# Nanobody substitutions against Tibeticola FliJ

Target, the flagellar protein FliJ from Tibeticola: MTSATAILRRAATFEKLRADADAEQQRLARLLKAHQDTASDARRKLEQLQVYRAEYLERMRALEAQPGRWGEVRGMRAFLLRLDEAIRAQEAEVDRTRAAVDQATGAWTQARQRVMAFDQLSERQREELRALAVQEGRRELQEWSALAATGDGSLSRPAPL

Starting nanobody, numbered sequentially along the chain: QVQLQESGGGLVQAGGSLRLSCAASGRTDGINVMAWFRQTPGKEREFVAAIILDLNLALYADSVKGRLTISRGNAKNTVSLQMNVLKPDDTAVYYCAAMDISGDRLEFYWGQGTQVTVSS

Predicted starting complex, target first:
Amino acid sequence: MTSATAILRRAATFEKLRADADAEQQRLARLLKAHQDTASDARRKLEQLQVYRAEYLERMRALEAQPGRWGEVRGMRAFLLRLDEAIRAQEAEVDRTRAAVDQATGAWTQARQRVMAFDQLSERQREELRALAVQEGRRELQEWSALAATGDGSLSRPAPL
Amino acid sequence: QVQLQESGGGLVQAGGSLRLSCAASGRTDGINVMAWFRQTPGKEREFVAAIILDLNLALYADSVKGRLTISRGNAKNTVSLQMNVLKPDDTAVYYCAAMDISGDRLEFYWGQGTQVTVSS
């Protein structure tokens, strides 16, 4: 088995591994995007809830200043208590979705690094093959030159590439 | 003015289900929250559930979480309260409420109430 045959076999193996790693990287990129969209939506919802809470609290304070509105004040206080619970739950959701983005980013980054590693391994095999081809061509030329210098025409000339 | 029309009350056995509906009519363009309250004789009205309409966000009292579901109805400014696994303690008059914060003051509107009776 020639060295060129072994180099070509390794290069083909690394290219297959790169293609598989690239498919996984693309899958993880889609998942990362989905997590990023979910995190953005969660943050937007929290901001909306915080705006509404501020508006309702302002109106409740104005209502508290009016005599005879006590039942409505009690109802609004009960509502605001539940809104505060929803805001706390949404804060936890924002934290959860941020953590999911961080994890998906890590997974995507590792998959990208694998693609790059197999690309580098495949390119090293191609560089080795090119170096071997140059070395073999130079050796053939040196043999031809040595025979020409001695006057012995019995050796074969290098075939053109 | 805003008018609230409730429907769907009645008598049901414990463990059963009912669906209440409420529709708001009149000047409804400032209504942003619709809610359900309930009252038993001799007690104050208590909060049951609310929905912030433009966020489609439901809020519940602890006593009803997991059993009651508030949702928007098909028509504009309509809500419903799906009541499952009903208990005798759920017996009350159920009132629809609407909150309008479009002006300088909070306006609260109440329906006439619908009776829910849960027998053991």
């Amino acid at each position: 088995m020639t060295s060129a045959t072994a180099i070509l076999r390794r290069a083909a193996t690394f290219e297959k591994l790169r293609a598989d790693a690239d498919a996984e990287q693309q899958r993880l990129a889609r998942l990362l995007k989905a997590h990023q969209d979910t995190a953005s939506d969660a943050r937007r919802k929290l901001e909306q809830l915080q705006v509404y809470r501020a508006e309702y609290l302002e109106r409740m304070r104005a209502l508290e200043a009016q005599p005879g509105r006590w039942g409505e004040v009690r109802g609004m206080r009960a509502f605001l208590l539940r809104l505060d619970e929803a805001i706390r739950a949404q804060e936890a959701e924002v934290d959860r979705t941020r953590a999911a983005v961080d994890q998906a980013t890590g997974a995507w980054t590792q998959a990208r690094q694998r693609v790059m590693a197999f690309d580098q391994l495949s390119e090293r095999q191609r560089e080795e093959l090119r170096a071997l081809a140059v070395q073999e061509g130079r050796r053939e030329l040196q043999e031809w030159s040595a025979l020409a210098a001695t006057g012995d025409g019995s050796l074969s000339r290098p075939a053109p590439l | 003015q805003v008018q609230l029309q409730e429907s769907g009350g009645g008598l049901v056995q414990a463990g059963g289900s009912l669906r209440l509906s409420c529709a708001a009519s009149g000047r409804t363009d400032g209504i942003n929250v619709m809610a359900w309250f309930r009252q038993t004789p001799g007690k104050e009205r208590e909060f049951v559930a609310a929905i912030i309409l433009d966020l489609n966000l439901a809020l519940y009292a602890d006593s009803v979480k997991g059993r009651l579901t508030i949702s928007r109805g098909n028509a504009k400014n309509t809500v419903s309260l799906q009541m499952n696994v009903l208990k005798p303690d759920d017996t009350a008059v159920y009132y629809c409420a609407a909150m309008d914060i479009s002006g300088d003051r909070l306006e609260f509107y109440w329906g006439q109430g619908t009776q829910v009776t849960v027998s053991s």

All structures and effects on binding described here were computed, and none was measured.

Mutant 1. The starting nanobody served as the template, the best design so far. Its Leu106, in CDR3, lay against the target's Arg59 and Met76. Changing Leu106 to Gly left predicted binding about the same, and the template was kept. Glycine only grazed Arg59, but new contacts elsewhere, including a hydrogen bond from binder Trp110 to target Glu72, may have compensated.

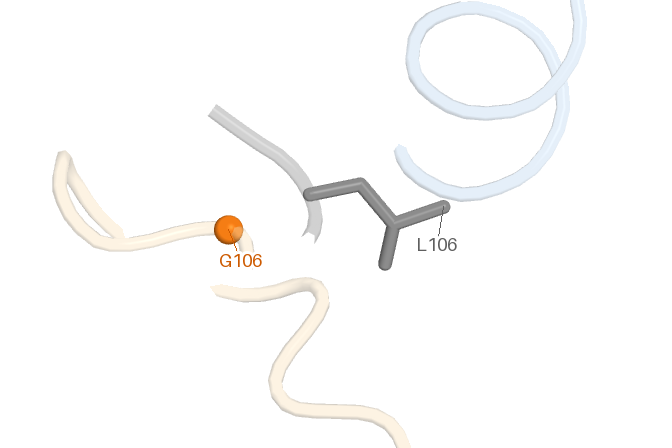
Leu106 to Gly, with the old binder laid onto the new pose; close-ups show old side chains gray, new ones orange and target residues blue, though none of the last is near enough here. These views use one predicted model apiece and draw its polar contacts as dashes; the discussion ignores those that don't recur across predictions.

Mutant 2. Asp54 to Val replaced a CDR2 residue that rested on the target's Tyr52 and hydrogen-bonded to it. The mutant was predicted to bind more weakly. No reliable binding arrangement emerged, so the cause was uncertain, though a nonpolar side chain may have been unsuitable here.

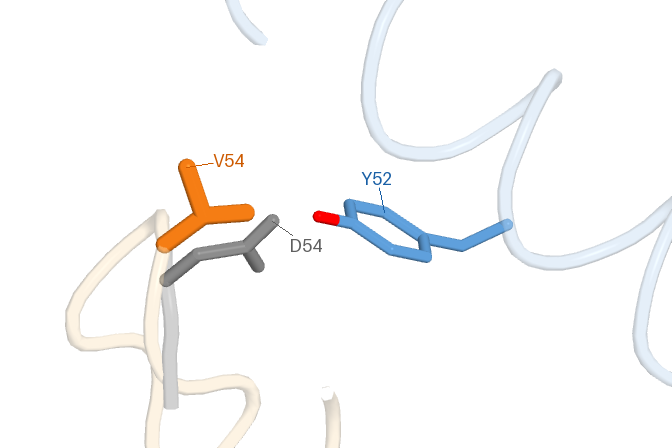
Asp54 to Val, beside target Tyr52.

Mutant 3. Leu59 in CDR2 sat against the target's Phe79, Arg82 and Leu83. With Leu59 to Tyr, the nanobody was predicted to bind much more weakly and could not be placed with confidence. This largely hydrophobic patch may not have accommodated a bigger ring with a polar tip.

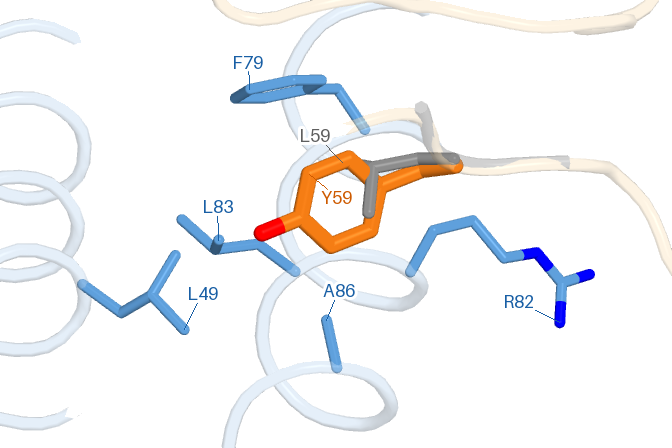
Leu59 to Tyr, overlaid on the template's pose, with target Leu49, Phe79, Arg82, Leu83 and Ala86.

Mutant 4. Leu55 to His altered the CDR2 side chain that touched Gln48, Leu49 and Tyr52 of the target. Much weaker binding was predicted, with no dependable model of the complex. A flat, polar imidazole was plausibly a poor substitute for leucine against the target's leucine and aromatic ring.

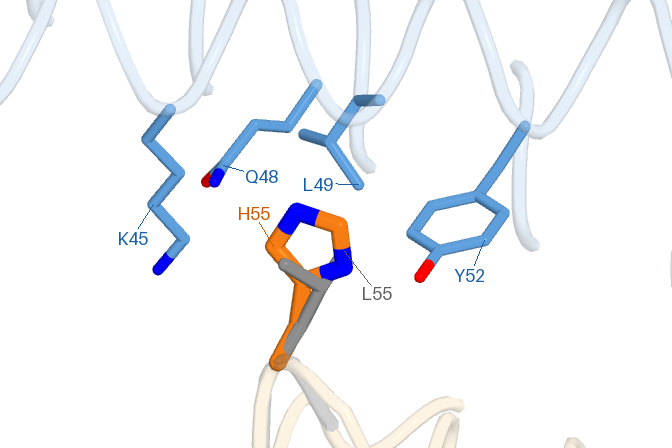
Leu55 to His, overlaid on the template's pose, with target Lys45, Gln48, Leu49 and Tyr52.

Mutant 5. In CDR3, Ile101 contacted the target's Glu55, Tyr56 and Arg59, and its backbone hydrogen-bonded to that arginine. Ile101 to Tyr was predicted to bind more weakly. Its position on the target was uncertain, so crowding by the larger ring remained only a possible explanation.

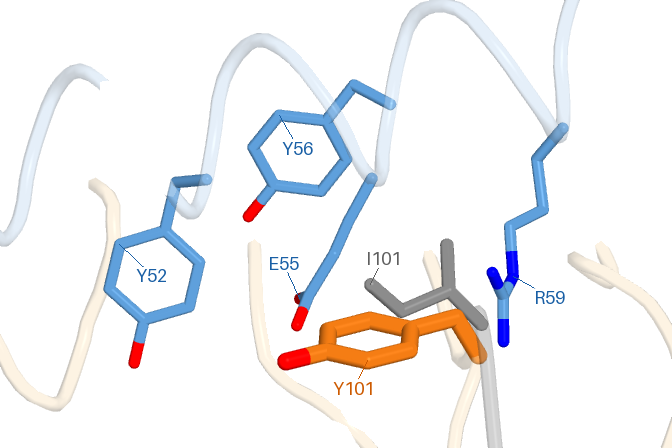
Ile101 to Tyr, overlaid on the template's pose, with target Tyr52, Glu55, Tyr56 and Arg59.

Mutant 6. Phe108 to Leu shrank a CDR3 side chain that leaned on the target's Glu72. This mutant was predicted to bind more tightly and became the template. Leucine kept the Glu72 contact, while binder Ile52 lost touch with target Phe79. The contacts did not explain the gain, but an aromatic ring appeared unnecessary here.

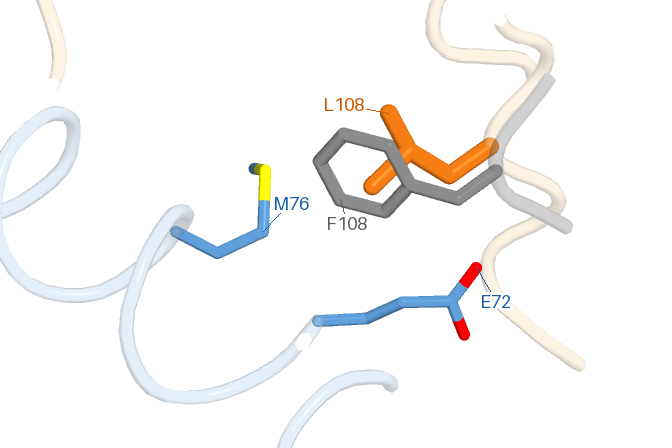
Phe108 to Leu, with target Glu72 and Met76.

Mutant 7. Asp54 to Lys reversed the charge of the binder residue that hydrogen-bonded to target Tyr52. Predicted binding was essentially unchanged, and the template stayed. Lysine gave up that bond and merely brushed target Gln48, while binder Asn32 and Met99 gained contacts with target Tyr52 and Tyr56, respectively. Neither the negative charge nor its hydrogen bond therefore seemed indispensable.

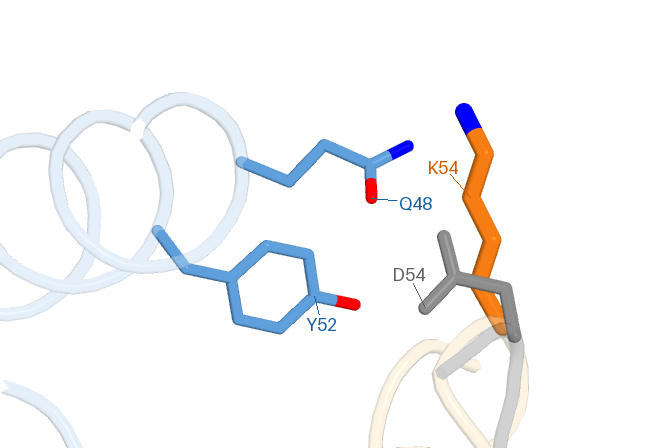
Asp54 to Lys, with target Gln48 and Tyr52.

Mutant 8. Asn32 in CDR1 formed a hydrogen bond with the target's Tyr56. After the substitution of Asn32 to Ser, the nanobody was predicted to bind more weakly. Serine touched and hydrogen-bonded to target Tyr52 instead, and binder Phe47 came away from target Ala78 and Phe79. The shorter side chain may have been unable to reach Tyr56.

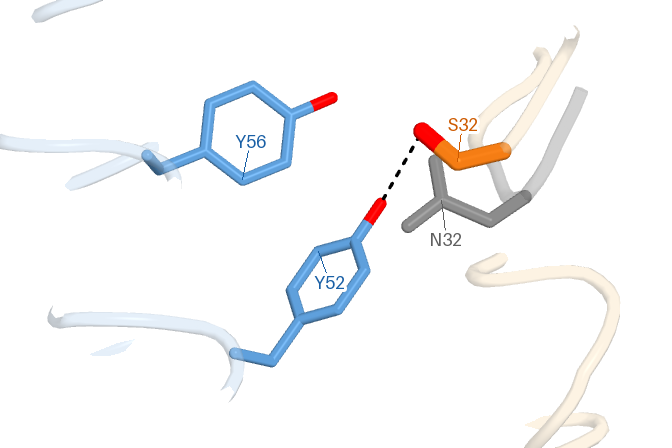
Asn32 to Ser, with target Tyr52 and Tyr56.

Mutant 9. Met99 to Phe changed a CDR3 residue lying on the target's Met76 and Phe79. Tighter binding was predicted, and this became the template, with Leu108 retained. Phenylalanine preserved both contacts and also reached target Tyr56. Its broad, rigid ring probably filled this aromatic and hydrophobic surface better than flexible methionine had.

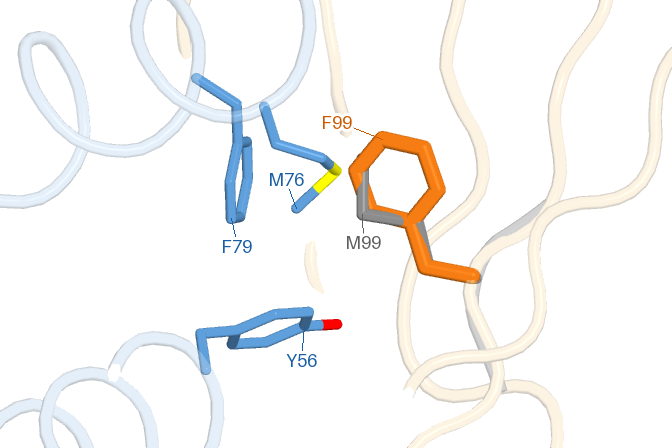
Met99 to Phe, with target Tyr56, Met76 and Phe79.

Mutant 10. In this template, the backbone of Gly103 in CDR3 hydrogen-bonded to the target's Arg59. Gly103 to Ile was predicted to bind more weakly. Isoleucine made no consistent contact with the target, and binder Phe47 lost its contact with target Arg82. The loop may have depended on the backbone freedom of glycine.

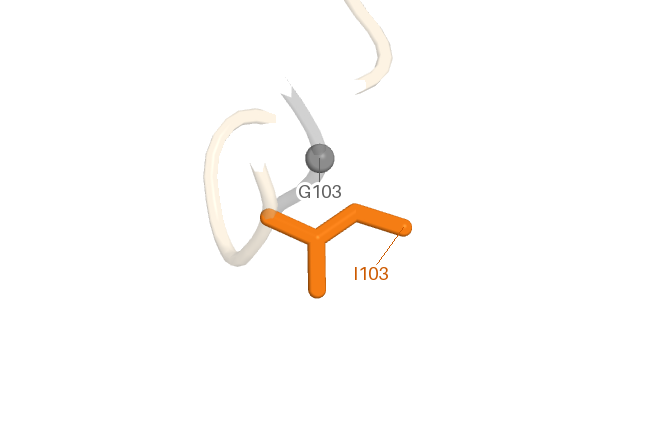
Gly103 to Ile, with no target residue near enough to draw.

Mutant 11. Ala50 to Leu enlarged a small CDR2 residue that met the target's Phe79. The resulting nanobody was predicted to bind much more weakly. Leucine still touched Phe79, but the binder shifted. CDR3 made new contacts, while binder Asn32, Phe37 and Phe47 lost theirs with target Tyr56, Gly75 and Ala78, respectively. The extra bulk probably acted as a wedge in a close fit.

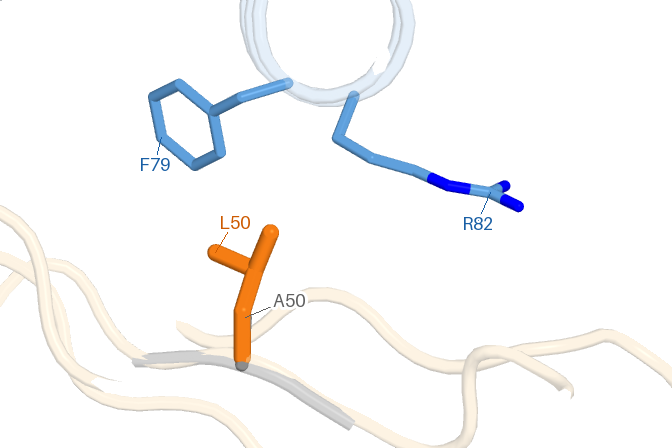
Ala50 to Leu, with the old binder laid onto the new pose, beside target Phe79 and Arg82.

Mutant 12. Binder Asn32 now hydrogen-bonded to both Tyr52 and Tyr56 of the target and rested against Tyr52. For Asn32 to Tyr, the prediction was much weaker binding, and no trustworthy pose was found. Tyrosine could in principle form hydrogen bonds too, but was probably too large to take the amide's place.

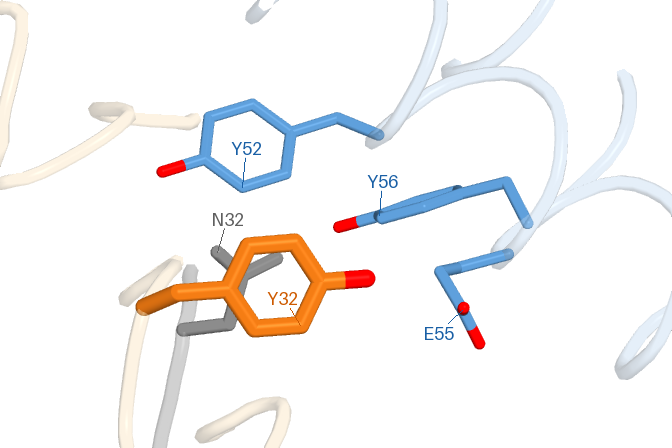
Asn32 to Tyr, with target Tyr52, Glu55 and Tyr56.

Mutant 13. Leu59 to Arg put a charge on the binder side chain adjoining target Phe79, Arg82 and Leu83. It was predicted to bind much more weakly, without a convincing placement. Positive charge near Arg82 may have hurt, but together with the tyrosine result, this suggested a general need for a compact hydrophobic residue.

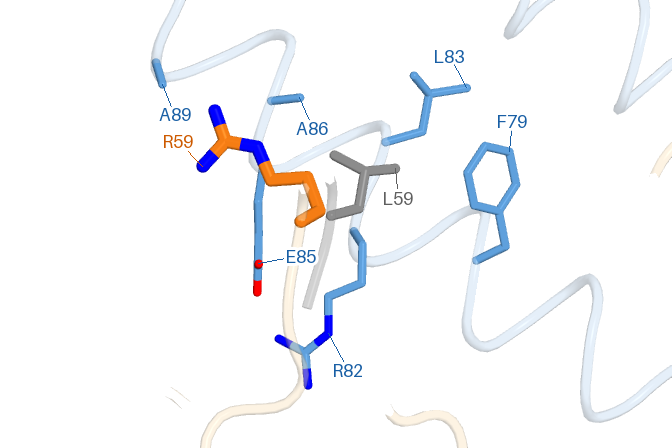
Leu59 to Arg, with target Phe79, Arg82, Leu83, Glu85, Ala86 and Ala89.

Mutant 14. Gly103 to Lys added a long, charged side chain where the binder's backbone bonded to target Arg59. Much weaker binding was predicted. The backbone bond survived, yet binder Leu59, Leu108 and Trp110 lost contacts with target Leu83, Met76 and Glu72, respectively. Keeping that bond was apparently not enough, and a side chain here may have disturbed how the loop sat.

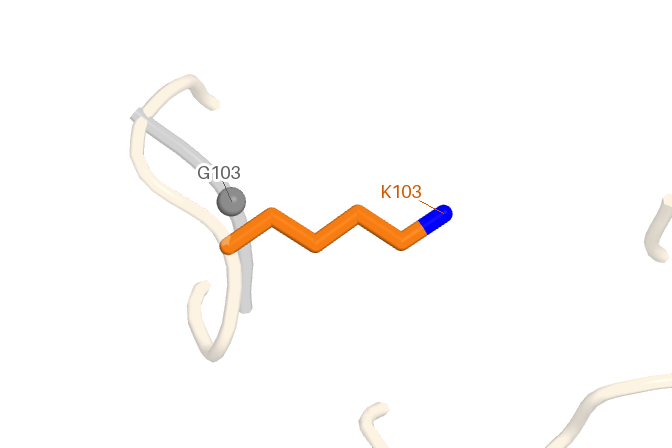
Gly103 to Lys, with no target residue within drawing range.

Mutant 15. Asp54 to Leu exchanged the carboxylate bonded to target Tyr52 for a nonpolar group of similar size. The mutant was predicted to bind much more weakly. Leucine scarcely reached Tyr52, and binder Leu108 lost target Met76. Since lysine had been tolerated without the hydrogen bond and valine had not, albeit in earlier templates, this position seemed to prefer a hydrophilic residue.

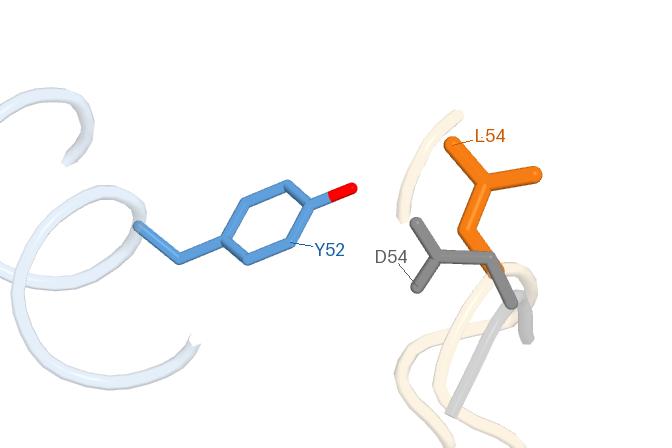
Asp54 to Leu, beside target Tyr52.

Mutant 16. Leu57 in CDR2 touched the target's Leu49. With Leu57 to Val, the nanobody was predicted to bind more tightly, and the substitution joined Leu108 and Phe99 in the template. Valine maintained the Leu49 contact. The shorter, branched side chain may have suited the loop better, although the contacts offered no explanation.

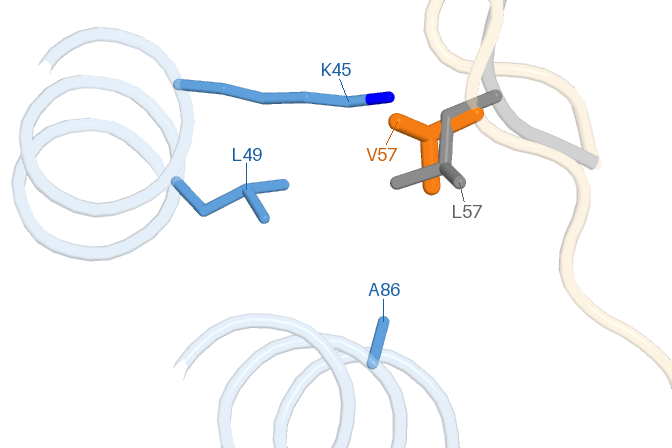
Leu57 to Val, with target Lys45, Leu49 and Ala86.

Mutant 17. Gly103 to Tyr introduced a ring at the CDR3 position whose backbone bonded to target Arg59. This nanobody was predicted to bind much more weakly. The bond persisted and neighboring binder residues Ile101 and Ser102 gained contacts, but binder Asn32 lost its hydrogen bonds to target Tyr52 and Tyr56. As with isoleucine and lysine, replacing glycine seemed to unsettle other parts of the interface.

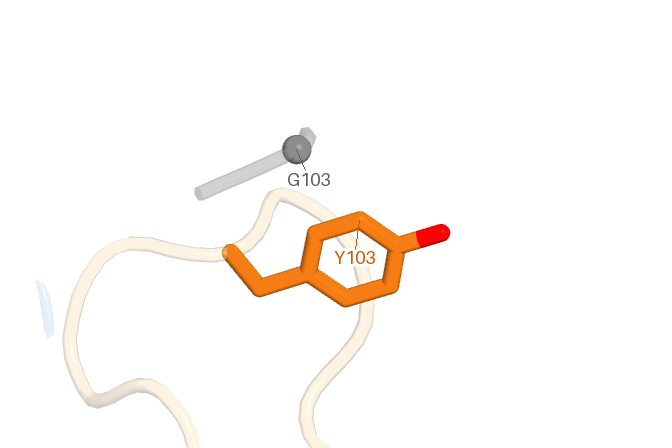
Gly103 to Tyr, with no target residue close enough to show.

Mutant 18. Asn32 to Gln lengthened the binder amide that touched and hydrogen-bonded to target Tyr52 and Tyr56. Binding was predicted to be weaker. Glutamine still lay against Tyr52 but made neither hydrogen bond. Taken with serine and tyrosine, this suggested that the site required asparagine's particular reach.

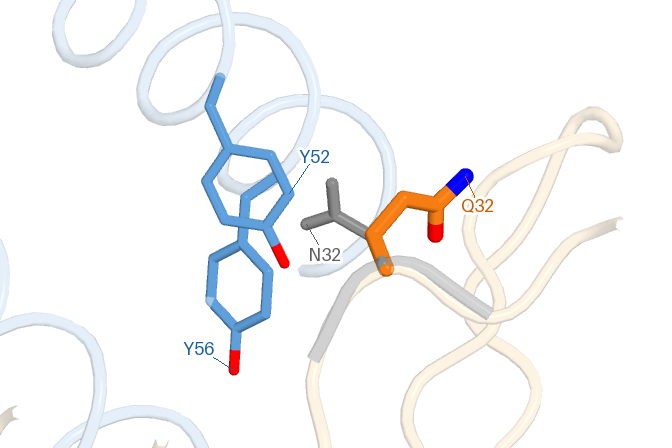
Asn32 to Gln, with target Tyr52 and Tyr56.

The best design was mutant 16, which combined Phe108 to Leu, Met99 to Phe and Leu57 to Val. It had a confidently modelled interface and was predicted to bind much more tightly than the starting nanobody.

Final sequence: QVQLQESGGGLVQAGGSLRLSCAASGRTDGINVMAWFRQTPGKEREFVAAIILDLNVALYADSVKGRLTISRGNAKNTVSLQMNVLKPDDTAVYYCAAFDISGDRLELYWGQGTQVTVSS

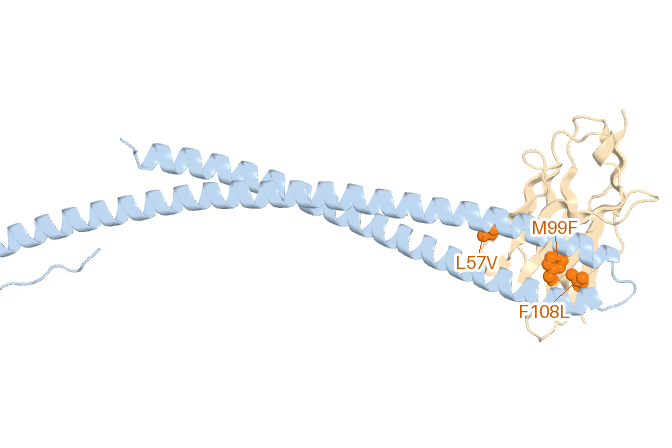
The final complex, with the target pale blue, the binder pale orange and the side chains that differ from the start as orange spheres.

The predictions favored close, mostly hydrophobic coverage of the target's helical surface around Tyr52, Tyr56, Met76 and Phe79. On the binder, that meant an aromatic Phe99 spanning target Tyr56, Met76 and Phe79, a small Ala50 against Phe79, and aliphatic side chains at Leu55, Val57, Leu59, Ile101 and Leu108. They also favored Asn32 for hydrogen bonding to both target tyrosines, glycine at 103, and a hydrophilic residue of either charge at 54. The side chain of Leu106 appeared dispensable in the starting design.

Binder Val33, Phe37 and Phe47 added further packing, and salt bridges linked binder Glu44, Asp62 and Lys65 to target Arg74, Arg82 and Glu85, respectively, but none of these positions was varied. The predictions argued against extra bulk at binder positions 32, 50, 59, 101 and 103, polar replacements for Leu55 or Leu59, nonpolar ones for Asp54, and shortening Asn32.